# A minibinder for a bacterial 4Fe-4S ferredoxin domain protein

The target was a bacterial 4Fe-4S ferredoxin iron-sulfur binding domain protein.

Target sequence: MSNYRMKLDKKRCIHCKACEVHCKVKNNNPVGIKYAVHTSGKPELKDGKIVMKASFRSCYHCDDPACVAACPTEAMVRRESDGLVYVIKELCIGCESCIAACPWNIPVLHEDENVVGKCDYCMDRLDAGLEPACVTACTTHALCLERKK

Starting binder sequence: QHSFHFDHLSIDEIREMARMEIRRLRLMKERLLNSNLSEVMKRPNASHFNEIIDDLEELIEYSDDVNKFEDAFDRAYYLLMFIRRQLQ

Computed backbone of the complex, before any changes:
């Protein structure tokens, strides 16, 4: 497991989806491509109030990632310093083996470029001492990246 | 998309459910390892089972954070579903 854990405080979430939008902007993702997904549950009546459950899913950055093991060109890489998993786009041949191997279907094919992309926890921003774009976009601070240990 | 919500449960109930989930994860991991699937399939997914089991064990012992339990259960759910399909 990476040095980081993405966490959503579901009670603070206002369902604005700024996290998804800023992830798309930071990664230059076109319409239809999302690396991280925010889901709003169906409205429910609870104690006389309407509530909606929220969830947020991004890459888990596994210790022995199946996506890395499946990649024939070594384009999928696990960084040893912090366990972040990322794609070297120049080595990717668009075979989609990583997508099929991931139990959570996290990697996404960019069909126009025939390369795979995925959440890397905004590795360049973390290396610069900043937070991921999705966390920065969350105005209620519902979404945070926790450092493990 | 599946998501667990435990807001209506006590922490003791959640911990007991987590202990049961660990048993399910261990059984499915054993089925994976004893299967005819390739090592490229077995080795990474056995590690995925171990990571979730370790996370649940740590949460049971040290955490009252309902959201962390829910996240661990969500991760487990998709892994169990994925491996069950591969074994069919």
């Amino acid at each position: 497991m990476s040095n980081y854990r993405m966490k959503l405080d579901k009670k603070r979430c206002i369902h604005c989806k700024a996290c998804e939008v800023h992830c798309k902007v930071k990664n230059n993702n076109p319409v239809g491509i999302k690396y991280a997904v925010h889901t709003s549950g169906k409205p429910e009546l609870k104690d006389g109030k309407i509530v909606m459950k929220a969830s947020f899913r991004s890459c888990y950055h596994c210790d022995d990632p199946a996506c890395v093991a499946a990649c024939p060109t070594e384009a999928m890489v696990r960084r040893e310093s912090d366990g972040l998993v990322y794609v070297i786009k120049e080595l990717c041949i668009g075979c989609e083996s990583c997508i099929a191997a991931c139990p959570w279907n996290i990697p996404v094919l960019h069909e126009d470029e025939n390369v795979v992309g995925k959440c890397d926890y905004c590795m360049d921003r973390l290396d610069a001492g900043l937070e991921p774009a999705c966390v920065t976009a969350c105005t209620t601070h519902a979404l945070c990246l926790e450092r493990k240990k | 998309q599946h998501s667990f919500h435990f807001d209506h449960l006590s922490i003791d109930e959640i911990r007991e459910m987590a202990r049961m989930e660990i048993r399910r994860l261990r059984l499915m991991k054993e089925r994976l390892l004893n299967s005819n699937l390739s090592e490229v399939m077995k080795r990474p997914n056995a590690s995925h089972f171990n990571e979730i089991i370790d996370d649940l064990e740590e949460l049971i012992e040290y955490s009252d954070d309902v959201n962390k339990f829910e996240d661990a259960f969500d991760r487990a759910y998709y892994l169990l579903m994925f491996i069950r399909r591969q074994l069919q």

All structures and effects described here were predicted by a structural model and have not been verified by experiment.

## Helix 3 and the N-terminal loop

The first mutant carried R75→I in binder helix 3, where arginine had rested against target Y60 and W104, with a backbone hydrogen bond to W104. The predicted outcome for engagement of the target was a large loss. The mutant could not be placed reliably, suggesting that the site depended on arginine's reach or charge. The starting design remained the baseline.

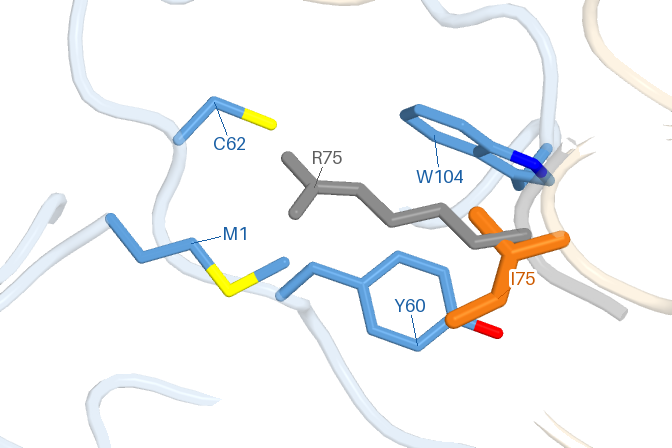
R75→I near target M1, Y60, C62 and W104, with the old side chain gray, the new one orange and target residues blue. Each close-up shows one of several predicted models, with close polar atoms joined by dashes; some don't hold up in repeat predictions, and the text doesn't count them.

N67→D altered a helix 3 residue that only grazed target K7 through K10. The prediction: a far better binder. Aspartate lay against target K10 and hydrogen-bonded to its backbone, while binder D71 gained a salt bridge to the same lysine. These gains probably outweighed the like charge of target D9 and the lost contact between binder Y78 and target R57. This mutant became the baseline.

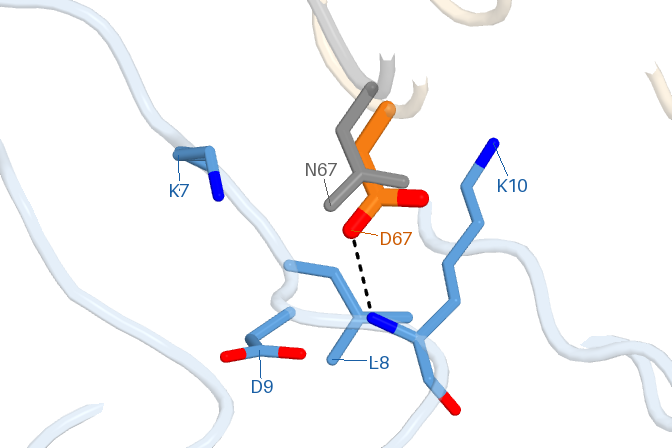
N67→D beside target K7, L8, D9 and K10.

S10→T added a methyl group in the binder's N-terminal loop, at a position without lasting target contact. On this prediction, the edit would leave binding about the same. Threonine found no steady partner either, which likely explained the indifference, and serine was kept.

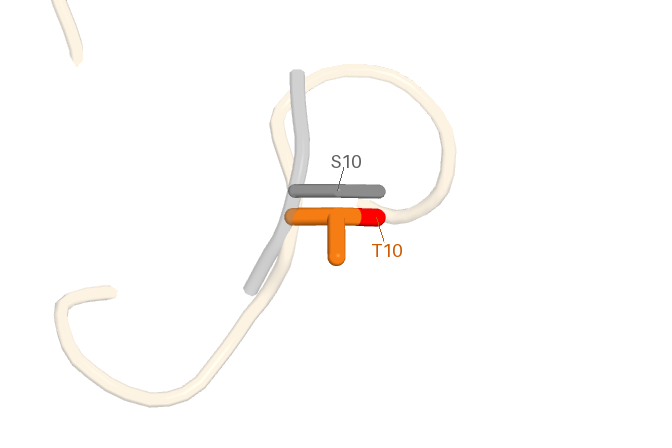
S10→T, with no target residue near enough to draw.

## Helices 2 and 3 against the target's loops

E51→K reversed a charge in binder helix 2. Glutamate had touched target C62 and D63, hydrogen-bonding to the backbone of D63 despite their like charges. In this model, the edit appeared to leave the binder worse at binding the target. Lysine gave up those contacts, touched target M1 and approached the positive target K148. The lost hydrogen bond, which a lysine side chain cannot accept, may have mattered more than the relieved repulsion.

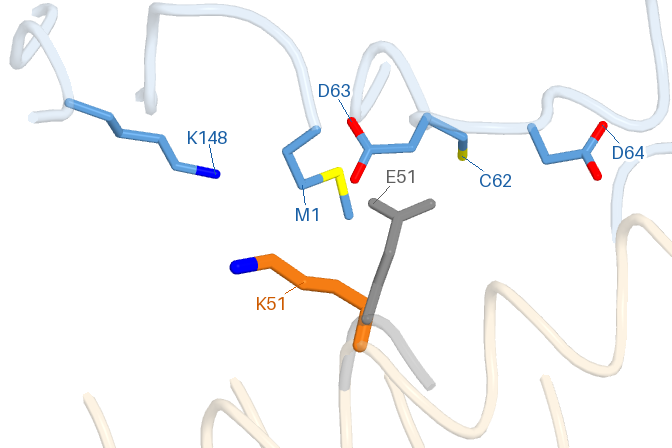
E51→K among target M1, C62, D63, D64 and K148.

D67→W put a bulky ring in place of the helix 3 aspartate that held the backbone of target K10. What the edit did, basically, was sharply reduce predicted binding. Tryptophan made no stable contact, and the binder shifted, losing the salt bridges from its D7 and D65 to target K53 and K7. A small hydrogen-bond acceptor here seemed to steady the wider interface, and D67 stayed.

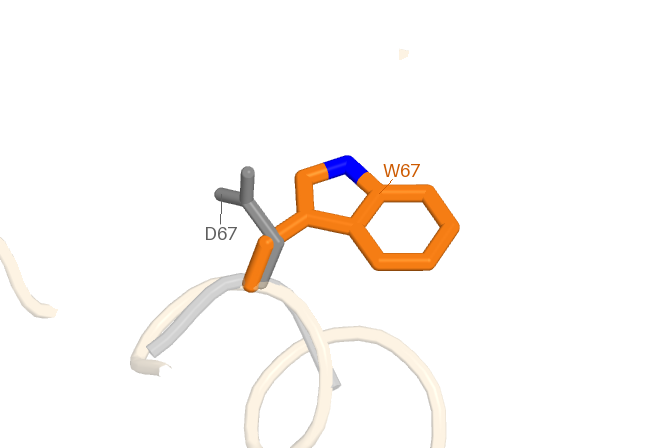
D67→W, with the old binder laid onto the new pose and no target residue near enough to draw.

L79→I moved the branch point of a helix 3 side chain that leaned on target P103. Relative to the baseline, the edit lowered modelled affinity. Isoleucine still touched target P103 and added W104, so the contacts did not explain the loss. Its branching near the backbone may have suited the helix less well.

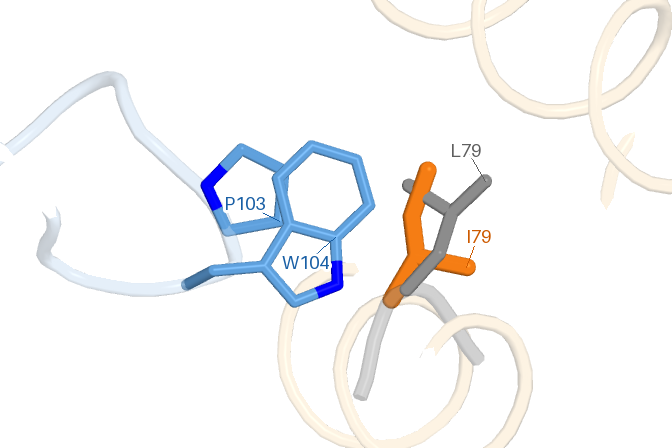
L79→I against target P103 and W104.

E51→R replaced the helix 2 glutamate that met target C62 and the backbone of D63. The computed outcome for engagement was a loss. Arginine formed a salt bridge with target D63, but lacked the backbone hydrogen bond and sat near target K148. Binder S47, H48 and K68 also lost contacts. Pairing opposite charges apparently could not make up for the original fit.

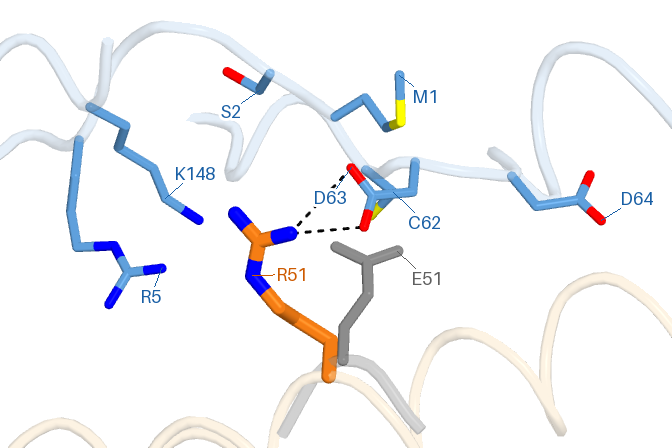
E51→R with target M1, S2, R5, C62, D63, D64 and K148.

S47→E changed a small helix 2 residue nestled against target D64. The prediction: a much worse binder. No dependable arrangement of the complex emerged. A longer, negative side chain plausibly both crowded and repelled the target aspartate.

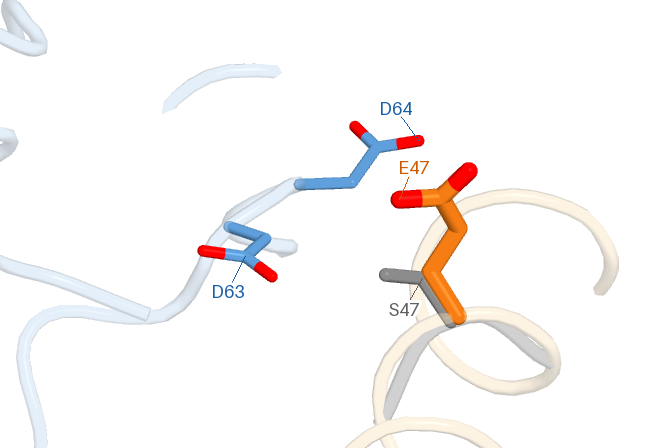
S47→E near target D63 and D64, with the mutant laid onto the earlier design's pose.

P44→L exchanged the helix 2 proline that sat on target A66. On this prediction, the edit would make binding weaker. Leucine spread across target D64, A66 and A69, but binder V40, H48 and F82 lost touch with target A69, P65 and A101, respectively. The larger residue seemed to gain its contacts at the expense of others.

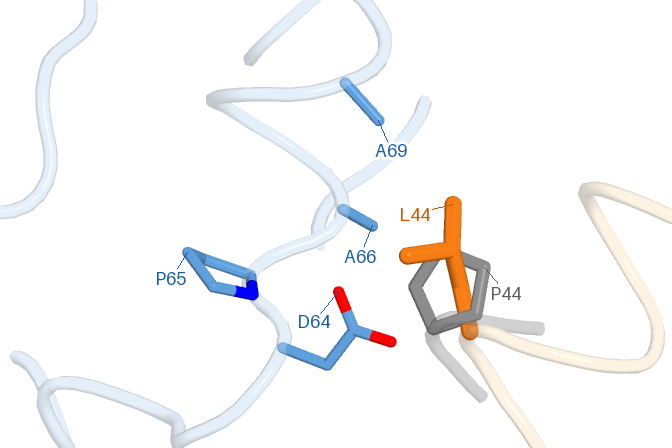
P44→L facing target D64, P65, A66 and A69.

## Charged residues along the helices

D71→K reversed the charge of the helix 3 residue that formed a salt bridge with target K10. In this model, the edit appeared to leave the binder far worse at binding. Its position on the target became uncertain, probably because an attraction had turned into repulsion between lysines.

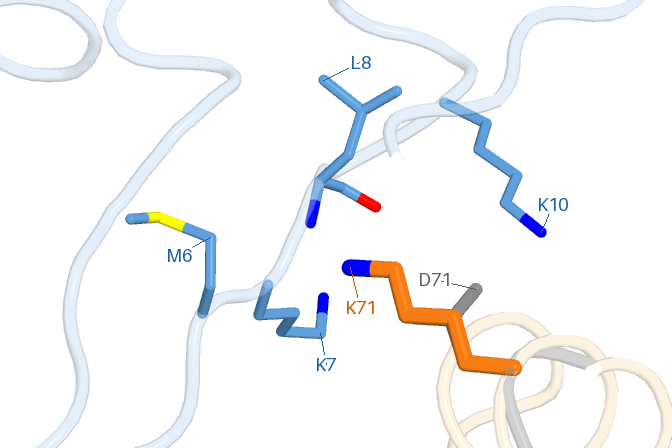
D71→K near target M6, K7, L8 and K10, with the mutant laid onto the earlier design's pose.

R75→E placed an acid where the binder's arginine lay against target Y60 and W104. In essence, the edit greatly reduced expected binding. Glutamate kept both aromatic contacts and the backbone hydrogen bond, so these offered no explanation. Arginine's positive group can interact favorably with aromatic rings, and that attraction may have been missing.

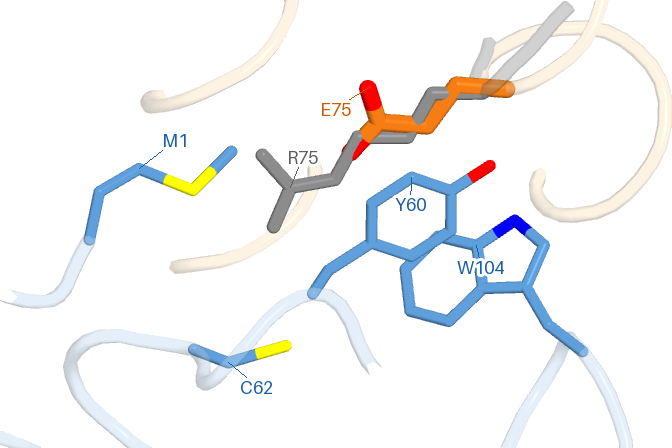
R75→E beside target M1, Y60, C62 and W104.

E51→D shortened the helix 2 side chain that reached target C62 and the backbone of D63. Compared with the baseline, the edit lowered predicted affinity. Aspartate touched target M1 and stayed near the like charge of D63, without the earlier packing or hydrogen bond. Together with the lysine and arginine mutants, this suggested that the site needed an acceptor with glutamate's reach.

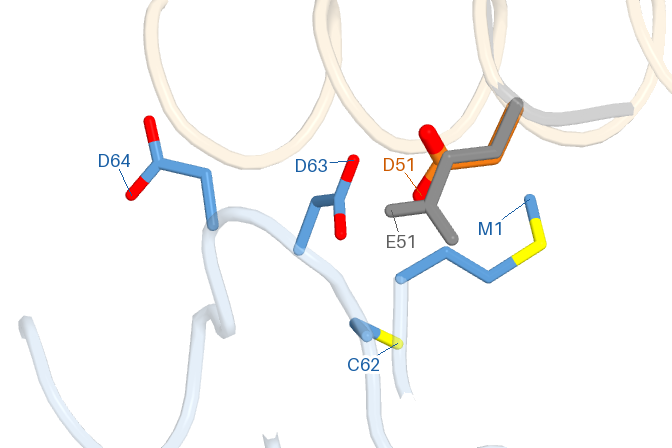
E51→D next to target M1, C62, D63 and D64.

R43→H replaced the helix 2 arginine that formed a salt bridge with target D64. The modelled outcome for engagement was a large loss. No trustworthy placement was found. Histidine, shorter and mostly neutral, presumably could not sustain the ion pair.

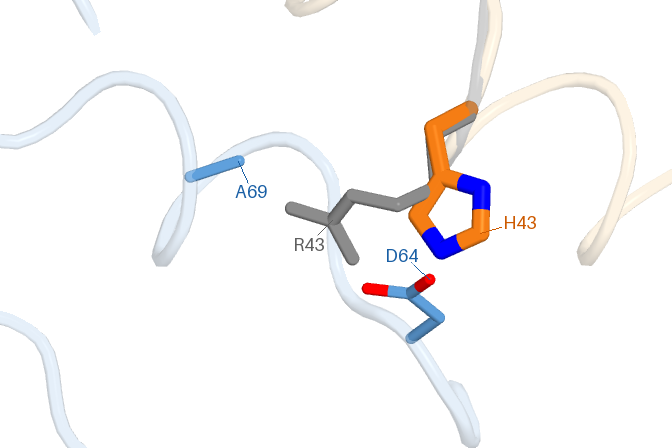
R43→H near target D64 and A69, with the mutant laid onto the earlier design's pose.

R75→P introduced proline at the helix 3 contact with target Y60 and W104. The prediction: a far worse binder. The local contacts survived, but binder D67 traded its hydrogen bond to target K10 for a salt bridge with target K11, and binder K68 lost its bridge to target E146. Besides removing arginine's charge, proline may have strained the helix. The baseline still carried N67→D alone.

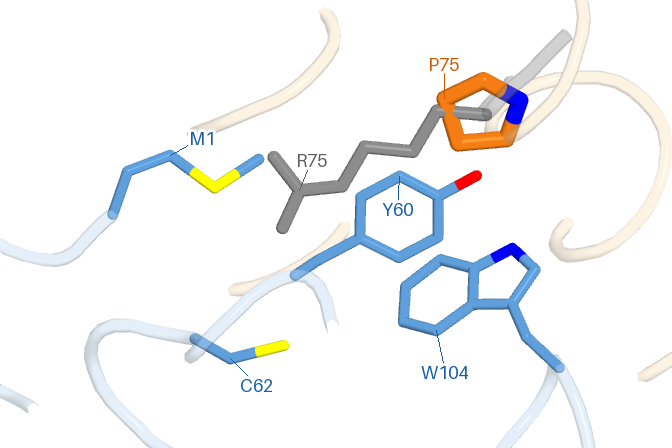
R75→P with target M1, Y60, C62 and W104.

## Contacts around the target's strands

H5→Y enlarged a ring in the binder's N-terminal loop that rested on target K53. On this prediction, the edit would make binding stronger. Tyrosine covered target K53 and A54, binder H2 gained a backbone hydrogen bond to target R57, and binder D7 added a salt bridge to target K46. Binder D71 also switched from target K10 to R5. The larger ring likely helped seat the loop, and this mutant became the baseline.

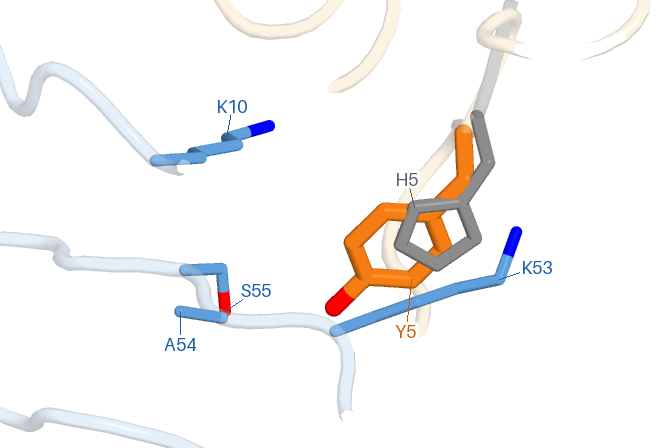
H5→Y beside target K10, K53, A54 and S55.

K68→L removed the charge of a helix 3 residue that touched target K7 and paired with target E146. In this model, the binder appeared no better or worse at binding. Leucine lay against target R5 and K7, binder D71 returned to target K10, and binder H2 and D7 lost links to target R57 and K53. New packing perhaps offset the lost polar contacts. The edit was not carried forward.

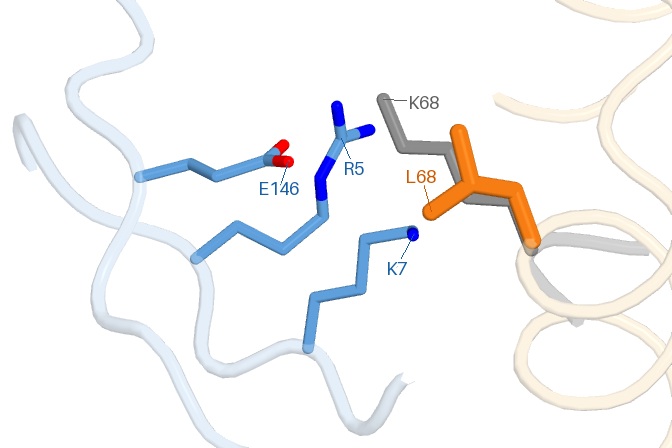
K68→L among target R5, K7 and E146.

## Nonpolar contacts with the target's alanines

P44→L was made again, now alongside binder Y5, replacing the proline on target A66. What the edit did, basically, was reduce predicted binding severely. Leucine again reached target D64, A66 and A69, and binder V40 again lost A69. The N-terminal loop gained hydrogen bonds to target K10 and A54 but lost its bond to R57 and its salt bridge to K53. Extra bulk here seemed to disturb the fit in both backgrounds.

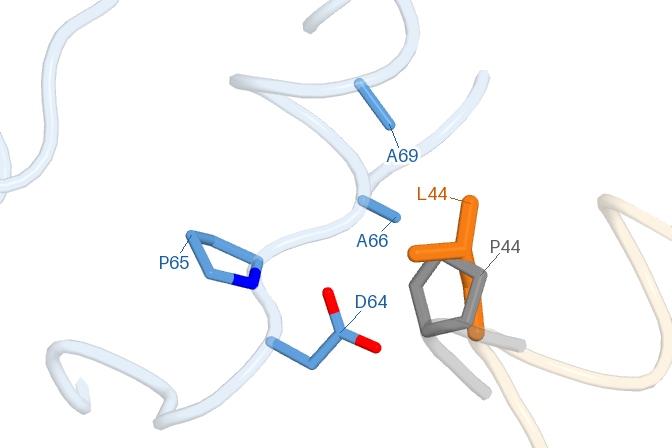
P44→L against target D64, P65, A66 and A69.

F82→E swapped an aromatic ring for an acid where helix 3 covered target A101 and P103. Against the baseline, the edit greatly lowered computed affinity. The model gave no convincing complex, probably because a charge was poorly accommodated on this nonpolar patch.

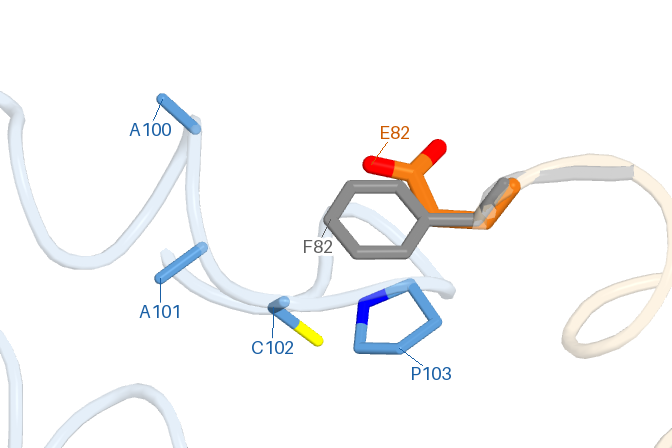
F82→E near target A100, A101, C102 and P103, with the mutant laid onto the earlier design's pose.

## The interface as a whole

The best design was H5→Y + N67→D, predicted to bind far better than the start, with a confidently modelled interface.

Final binder sequence: QHSFYFDHLSIDEIREMARMEIRRLRLMKERLLNSNLSEVMKRPNASHFNEIIDDLEELIEYSDDVDKFEDAFDRAYYLLMFIRRQLQ

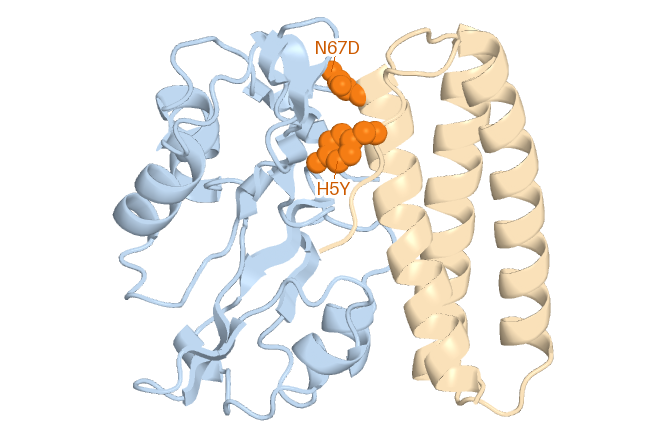
The final complex, with the target pale blue, the binder pale orange and the side chains changed by H5→Y + N67→D as orange spheres.

The predictions favored a binder with aspartate at 67 to hold the backbone of target K10, and tyrosine at 5 to cover target K53 and A54. In helix 3 they also favored an acid at 71 facing target R5 or K10, arginine at 75 against target Y60 and W104, and the nonpolar L79 and F82 around target P103. In helix 2 they favored arginine at 43 for target D64, compact residues at 44 and 47, and glutamate at 51 to reach the backbone of target D63. Binder positions 10 and 68 tolerated the edits tried.

The predictions argued against bulk at binder positions 44 and 67, an acid at 47 or 82, charge reversal at 71, and replacement of R75. They also cautioned against judging a residue by charge alone: binder E51 and D67 each sat near a target acid, yet each hydrogen-bonded to the target's backbone and was preferred to every alternative tried.